Side-chain requirements for a nanobody against a Macrococcus DUF1033 protein

A tryptophan on a short helical stretch is the most distinctive residue of this site on the DUF1033 family protein from Macrococcus. A phenylalanine and a tyrosine lie nearby, and much of the surrounding surface is acidic. All structures and effects here are computed rather than measured, each effect resting on how a structure prediction model scores the interface.

Target sequence: MFQIKIMRADYEGWWLFEDWQEKVVLTKTFETRAEFMAGYQKQLIDLRQQYPNEVIGKYNIHAFYKNCELEFCEECDEDVQIYHSVIPLENGDVLQDGKLCKCIN

Starting nanobody: QVQLQESGGGLVQAGGSLRLSCAKSGRTIKIHIMGWFRQAPGKEREFVAAILASEGGTNYADSVKGRFTILRDKGMNTAYLQMNSLEPEDTAVYYCAATSVSHSSLEQASFWGQGTQVTVSS

Predicted structure:
Amino acid sequence: MFQIKIMRADYEGWWLFEDWQEKVVLTKTFETRAEFMAGYQKQLIDLRQQYPNEVIGKYNIHAFYKNCELEFCEECDEDVQIYHSVIPLENGDVLQDGKLCKCIN
Amino acid sequence: QVQLQESGGGLVQAGGSLRLSCAKSGRTIKIHIMGWFRQAPGKEREFVAAILASEGGTNYADSVKGRFTILRDKGMNTAYLQMNSLEPEDTAVYYCAATSVSHSSLEQASFWGQGTQVTVSS
């Protein structure tokens, strides 16, 4: 079983800080690898249409942002950048080591 | 210019503990994420731990979970790595890394320390 989780946080999704699943705002589930790969590519395309900025980090995880989407951080006493990240999963585990790169464009 | 300076490394017997510190100096720049990497001879540098300035969220490599704790002061001027139950496999040069409050990642960190040696003897 494959999933895509979209998270909204004040950090890029590849950090996978311990609270990352609490930041998930959308989950898509796929039964086959082919359906998952198509859905993942579509998700990236859709986000590129909504967000002008895209960064790619560890595990080939993509994070999207707008410069003006900020939230106040009380611990920081300052506004911090909000990121929307696309987290790919297989059988409940985050896909790691870039195995998606060859098969997903 | 911002500099990161590690301290607290040294020689310790297996089962022992060390606390590493990483102090930010130079220009005042807000730091969003600080963390630790390590590199043993003949191996690639590997992630150890990271801490977020905002909610204090942490992440650890599987090999150190339950033994190492990353901590920070308010304001993220200093990060600490408490290393307990040390094993010979933890022997490495430990590097501090940091990224500003902008949208940089730690692997592409703008600032790196020079490293501090940790040696765990059996």
């Amino acid at each position: 079983m494959f999933q895509i989780k979209i998270m909204r946080a004040d950090y890029e999704g590849w950090w996978l800080f311990e609270d990352w699943q609490e930041k998930v705002v959308l989950t898509k589930t796929f039964e086959t690898r082919a359906e998952f790969m198509a859905g993942y590519q579509k998700q990236l395309i859709d986000l590129r249409q909504q967000y002008p900025n895209e960064v790619i980090g560890k595990y080939n995880i993509h994070a999207f942002y707008k410069n003006c989407e900020l939230e106040f951080c009380e611990e920081c006493d300052e506004d911090v950048q909000i990121y929307h990240s696309v987290i790919p999963l297989e059988n409940g585990d985050v896909l790691q080591d870039g195995k998606l790169c060859k098969c997903i464009n | 210019q911002v500099q990161l300076q590690e301290s607290g490394g040294g020689l310790v017997q297996a089962g022992g503990s060390l606390r590493l510190s990483c102090a930010k100096s130079g220009r005042t720049i807000k730091i969003h994420i600080m963390g630790w990497f390590r590199q043993a001879p003949g191996k690639e540098r590997e992630f150890v731990a990271a801490i977020l300035a905002s909610e204090g969220g942490t992440n650890y490599a599987d090999s150190v979970k339950g033994r190492f704790t990353i901590l920070r002061d308010k304001g993220m001027n200093t990060a600490y790595l408490q290393m307990n139950s040390l094993e010979p496999e933890d022997t490495a040069v430990y590097y501090c890394a940091a990224t500003s409050v902008s949208h940089s990642s730690l692997e592409q960190a703008s600032f790196w320390g020079q490293g501090t040696q940790v040696t765990v003897s059996s």

Numbering is sequential along each chain and follows no antibody scheme. At the start, binder residues I33, A50, L52, N59 and L106 cover the target's aromatic patch of Y11, W15 and F17. Each mutant is made from and compared with the incumbent, the best design so far.

The first mutant, S105→Y in CDR3, leaves predicted affinity about the same. The serine only grazes target W14 and W15, and the tyrosine finds no lasting partner. Changes elsewhere may cancel out: binder K30 gains a salt bridge to target D77, for example, while binder L106 leaves W15. The edit is not kept.

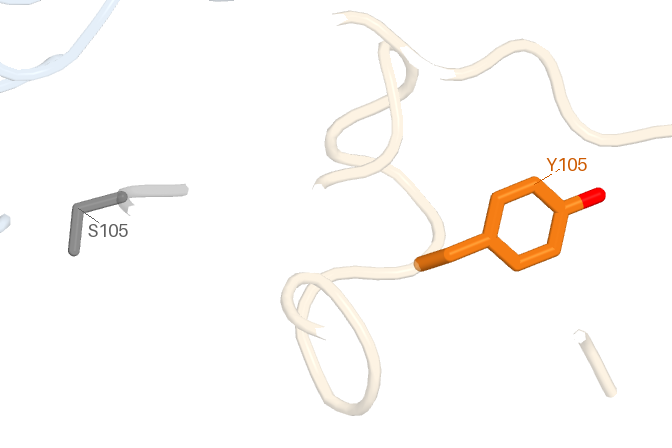
S105→Y, with the old binder laid onto the new pose, the old side chain gray and the new one orange; target residues, blue in close-ups, are too distant to appear. In every panel, a dashed line is a polar contact in that particular model; a bond that most other predictions lack is treated as absent in the text.

With S54→A/T58→I in CDR2, predicted affinity falls. Both edits remove a hydroxyl, and in the incumbent S54 hydrogen-bonds to target D10 and T58 to target E18. Losing these bonds is a plausible cause, but the mutant cannot be placed reliably and the edits cannot be separated.

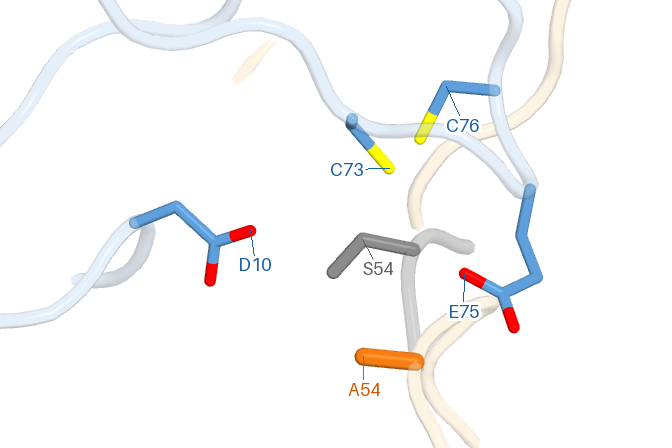
S54→A beside target D10, C73, E75 and C76.

A50→D/N59→I is inferior by the score. Binder A50 rests against target W15, while N59 hydrogen-bonds to that tryptophan's backbone and lies against target F17. The new pose is uncertain, but a charge beside the indole ring and the loss of the bonding amide could each be costly.

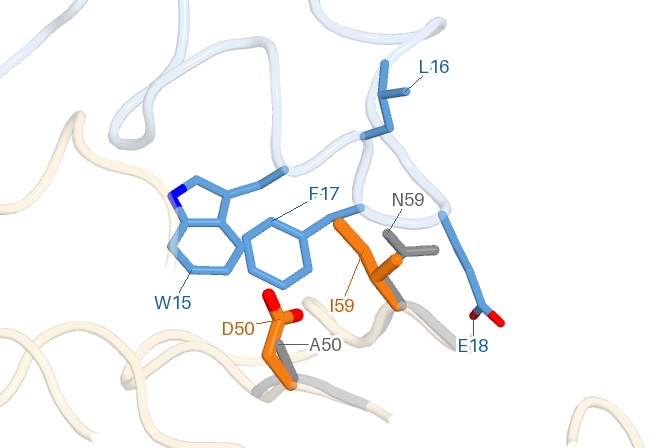
A50→D/N59→I laid onto the earlier pose, with target W15, L16, F17 and E18.

The mutant A50→L/S54→H/E55→R/S105→W comes out behind in the prediction. It enlarges the small residues facing target W15 and D10, and puts a positive charge where E55 forms a salt bridge with target K23. Crowding or repulsion may be responsible, though no dependable complex emerges to show either.

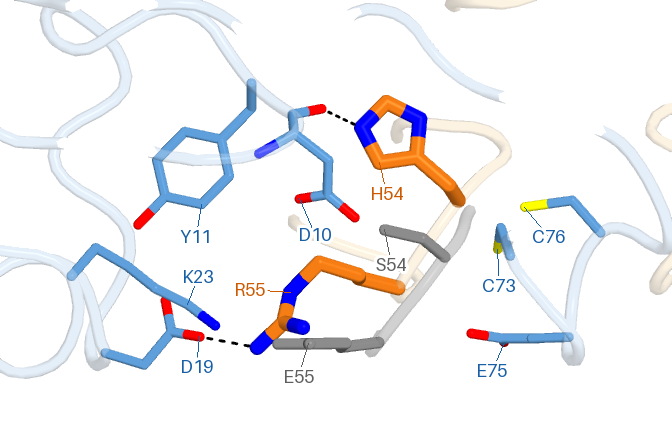
S54→H and E55→R among target residues including D10, D19 and K23.

Predicted affinity decreases with N59→F alone. The mutant's placement is unclear, but phenylalanine cannot reproduce the asparagine's hydrogen bond to the target W15 backbone. Even beside aromatic residues, this position appears to need a compact polar group more than another ring.

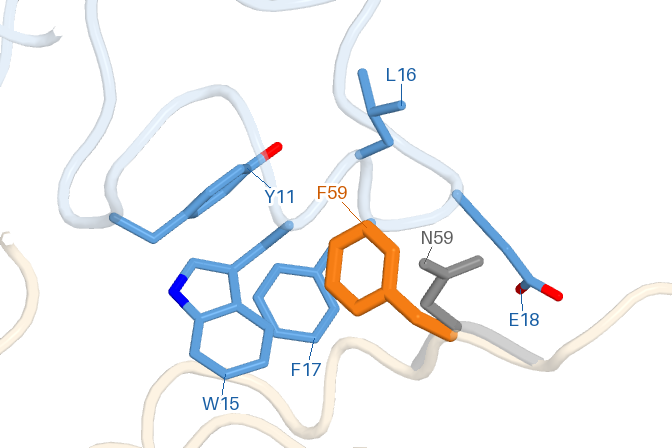
N59→F laid onto the earlier pose, near target W15, L16 and F17.

For I33→R/S54→K/E55→Y/H103→Y, predicted affinity falls. The edits span all three CDRs, including the binder histidine that lies against target Y65 and Y83, and leave the pose unresolved. Burying arginine where I33 meets target W15 and F17 is one likely penalty, and losing the serine at target D10 is another.

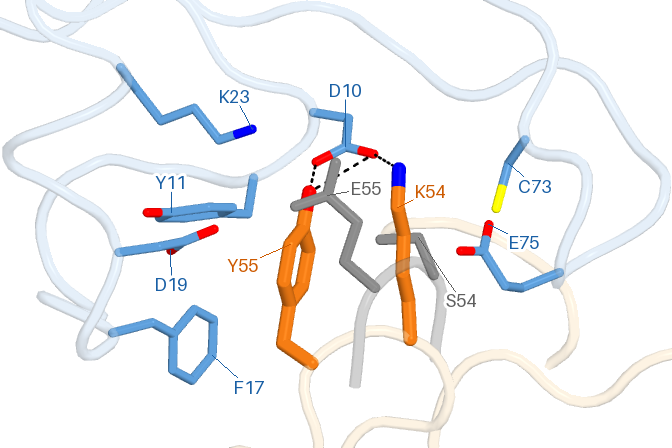
S54→K and E55→Y near target D10, D19 and K23.

L106→E in CDR3 comes out ahead in the prediction and becomes the incumbent. The leucine touches target W15, whereas the glutamate has no stable contact. Elsewhere, binder F47, N59 and V101 gain contacts with target K58, L16 and C76 respectively, and binder H103 loses target Y83. The benefit may come from this resettling, since the glutamate's own contacts do not explain it.

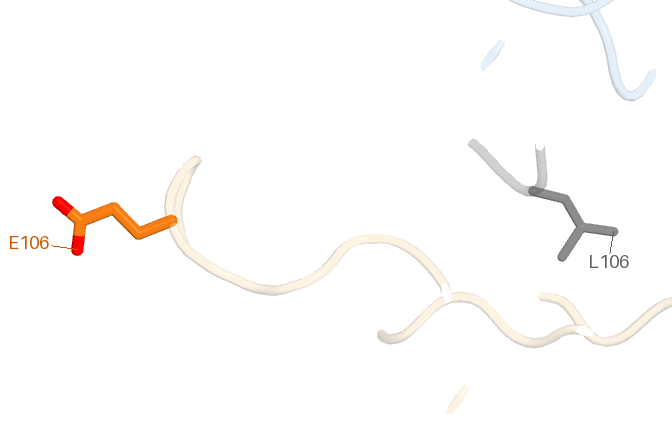
L106→E, with the old binder laid onto the new pose and no target residue near enough to draw.

E55→Y is level with the incumbent by the score and is not retained. The glutamate pairs with target K23 but sits near the like charge of target D19; the tyrosine instead lies against D19 and hydrogen-bonds to it. The exchange seems to be an even one.

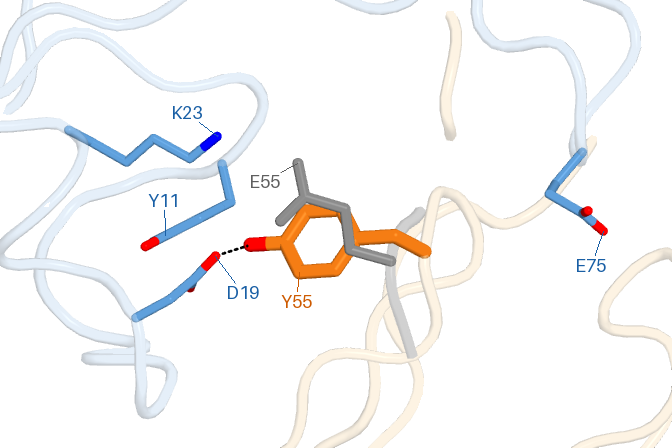
E55→Y with target Y11, D19, K23 and E75.

The single edit L52→N lowers predicted affinity. Leucine lies against the rings of target Y11 and F17, and with asparagine the model finds no convincing arrangement. Because the two side chains are similar in size, the loss probably reflects polarity at a hydrophobic contact.

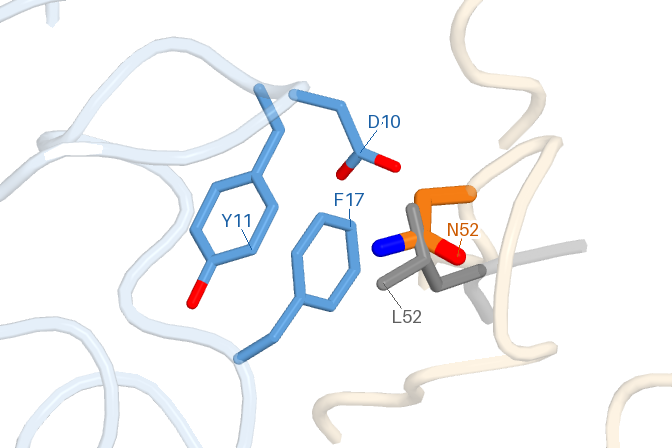
L52→N beside target D10, Y11 and F17.

I51→S/T58→A comes out behind in the prediction. In the incumbent, I51 hardly reaches target F17, and T58 holds target E18 through a backbone bond that alanine could also make. These contacts explain little, and the mutant offers no trustworthy pose.

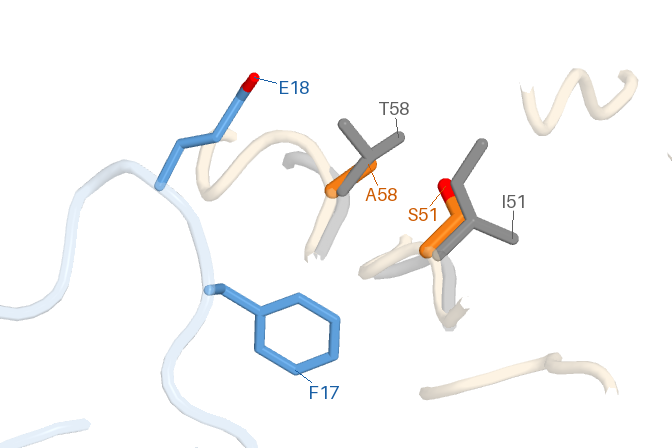
I51→S/T58→A with target F17 and E18.

Predicted affinity falls sharply with K30→R/I33→L/S54→K/T58→S. Three edits are conservative, although they alter residues touching target C76, W15, F17 and E18. The fourth puts a long lysine in place of the serine bonded to target D10. Without a reliable structure, no single edit can be blamed.

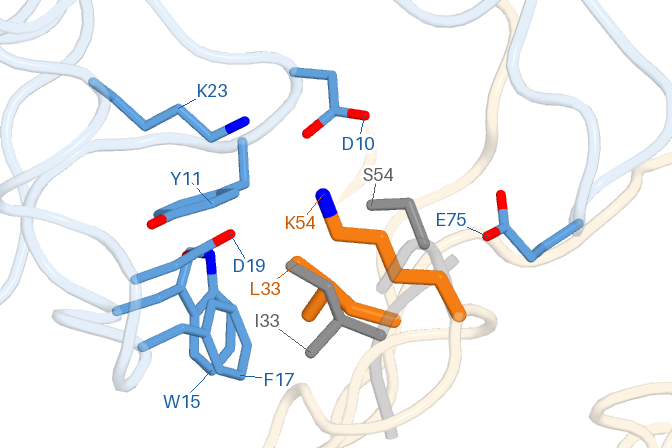
I33→L and S54→K near target D10, W15 and F17.

With L52→I/G57→S/S105→G/A109→I, predicted affinity rises greatly, and all four edits pass into the incumbent. I52 keeps the contacts with target Y11 and F17. S57 meets F17, which the glycine only brushes, and hydrogen-bonds to target D19. In CDR3, the G105 backbone bonds to target Y83, I109 reaches target W15 where alanine has no steady partner, and the unedited Q108 settles against target W14. Fuller coverage of the aromatic residues probably helps, but the credit belongs to the set.

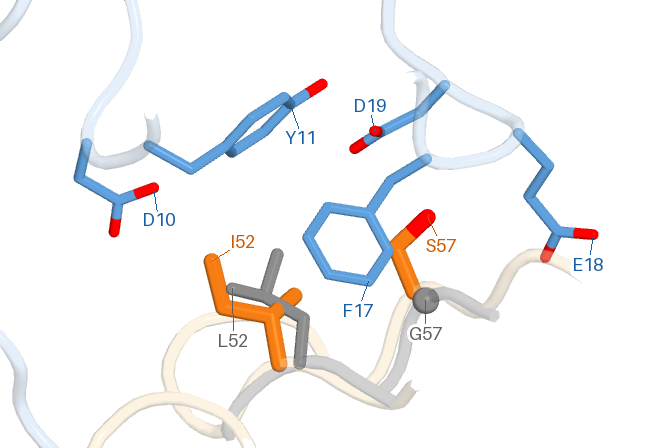
L52→I and G57→S with target D10, Y11, F17, E18 and D19.

S54→H/G105→R is far inferior by the score. H54 trades the hydrogen bond to target D10 for contact with target C73 and a backbone bond to E75. R105 lies against target L70 but loses the backbone bond to Y83. The new contacts apparently fail to replace those made by the small residues.

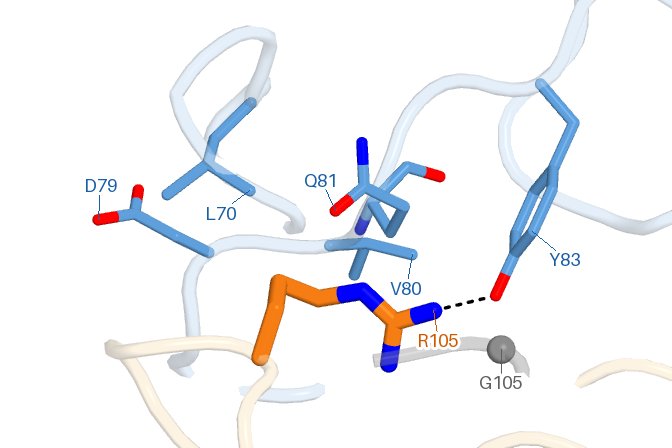
G105→R, with the old binder laid onto the new pose, near target L70, Q81 and Y83.

A53→V brings a large decrease in predicted affinity. Alanine just skims target E75 and C76, and valine makes no persistent contact. Binder E55 now sits near the like charge of target D10, and binder Q108 loses target W14. The branched side chain may displace CDR2, with effects reaching across the interface.

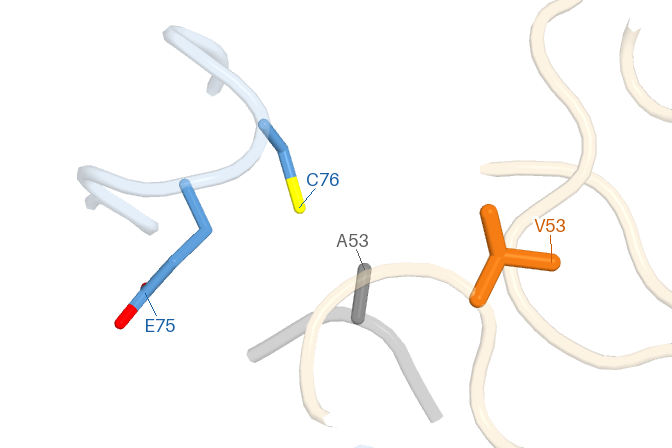
A53→V beside target E75 and C76.

The mutant I52→V/E55→L/V101→I/G105→N comes out behind in the prediction. V52 retains target F17 but no longer reaches Y11, L55 gives up the salt bridge to target K23, and N105 lacks the backbone bond to target Y83. I101 touches target C76, E78 and V80 just as valine does, so the other edits are likelier causes.

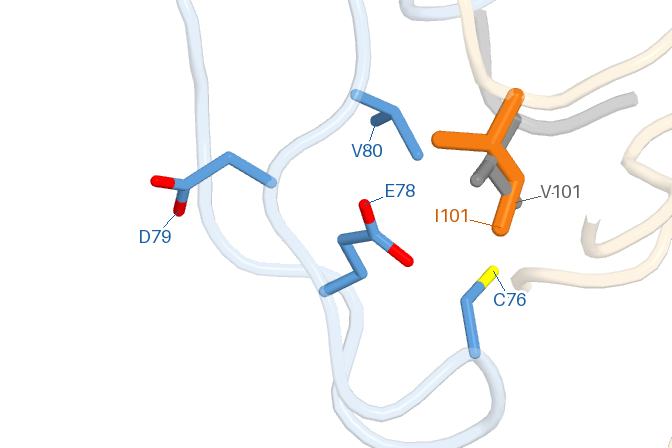
V101→I with target C76, E78, D79 and V80.

Predicted affinity is essentially unchanged by T58→P/S102→N, and the incumbent stands. Proline preserves the backbone hydrogen bond with target E18, presumably through its carbonyl, and rests against that residue. Binder position 102 has no regular partner before or after. The threonine hydroxyl therefore seems dispensable in this setting.

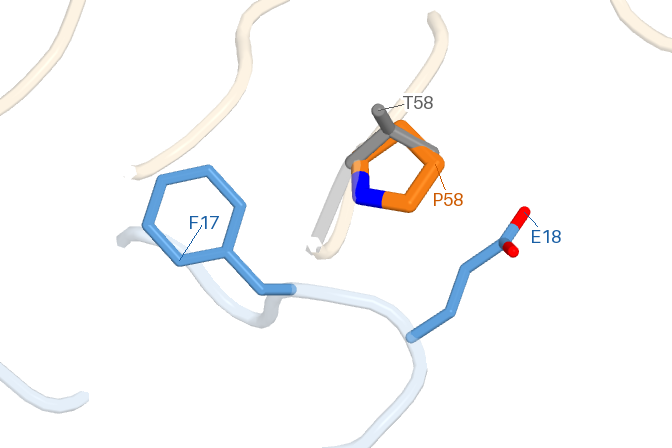
T58→P beside target F17 and E18.

With I33→G/N59→Y, predicted affinity decreases steeply. Glycine removes a side chain that covers target W15 and F17, while tyrosine puts a bulky ring in place of the amide bonded to the W15 backbone. No credible pose results, but both edits plausibly spoil the fit to the same patch.

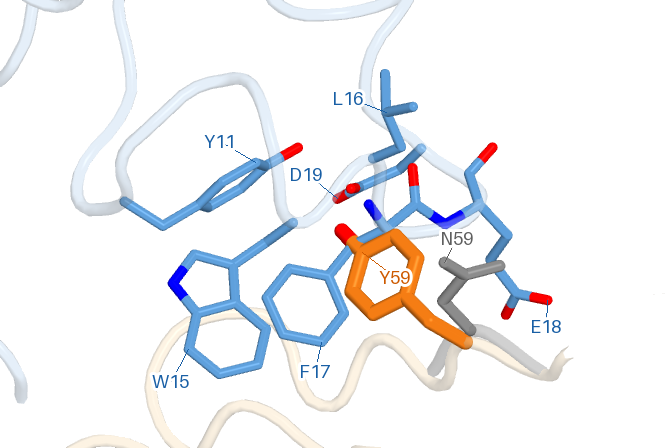
N59→Y laid onto the earlier pose, near target W15, L16 and F17.

V101→A/S104→R is superior by the score and is carried forward. A101 keeps target C76 and E78 while releasing V80. Whereas S104 scarcely meets the target, R104 bonds through its backbone to target Y65, hydrogen-bonds to the D79 backbone and lies along Q81. Binder H32 also gains a hydrogen bond to target D10 and contact with C76. The arginine's reach is an attractive explanation, although neither edit is tested alone.

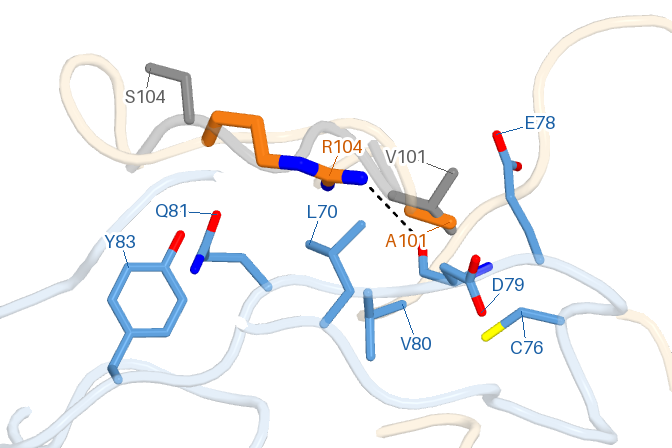
V101→A/S104→R among target residues including C76, E78, D79 and Q81.

The best design overall thus carries L52→I/G57→S/V101→A/S104→R/S105→G/L106→E/A109→I. It comes out far ahead of the start in the prediction, and its interface is modelled with confidence.

Final sequence: QVQLQESGGGLVQAGGSLRLSCAKSGRTIKIHIMGWFRQAPGKEREFVAAIIASEGSTNYADSVKGRFTILRDKGMNTAYLQMNSLEPEDTAVYYCAATSASHRGEEQISFWGQGTQVTVSS

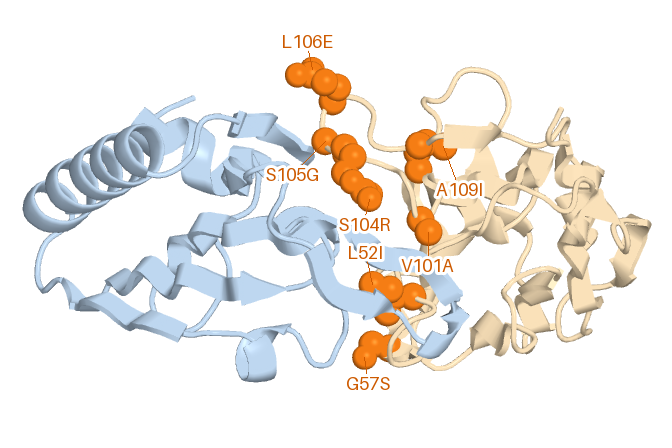
The final complex, with the target pale blue, the binder pale orange and side chains that differ from the start as orange spheres.

The predictions favor a binder that covers target Y11, W15 and F17 with aliphatic side chains: isoleucine at binder positions 33 and 109, alanine at 50, and isoleucine or leucine at 52. Around these they favor compact hydrogen-bonding residues, with N59 at the target W15 backbone, S54 at target D10 and S57 at target D19, while the backbone at 58 pairs with target E18. In CDR3, the preferred combination has A101, R104 reaching target D79 and Q81, G105 bonding to target Y83, and glutamate rather than leucine at 106. Many of these preferences rest on grouped edits.

Single edits argue most directly against phenylalanine at binder position 59, asparagine at 52 and valine at 53. Every mutant that replaces I33, A50 or S54 also loses predicted affinity, though always alongside other edits, whereas tyrosine at 55 and proline at 58 are tolerated. Despite the target's acidity, added positive charge is no general remedy: the predictions favor it only in a design where the side chain finds specific partners and the aromatic patch stays covered.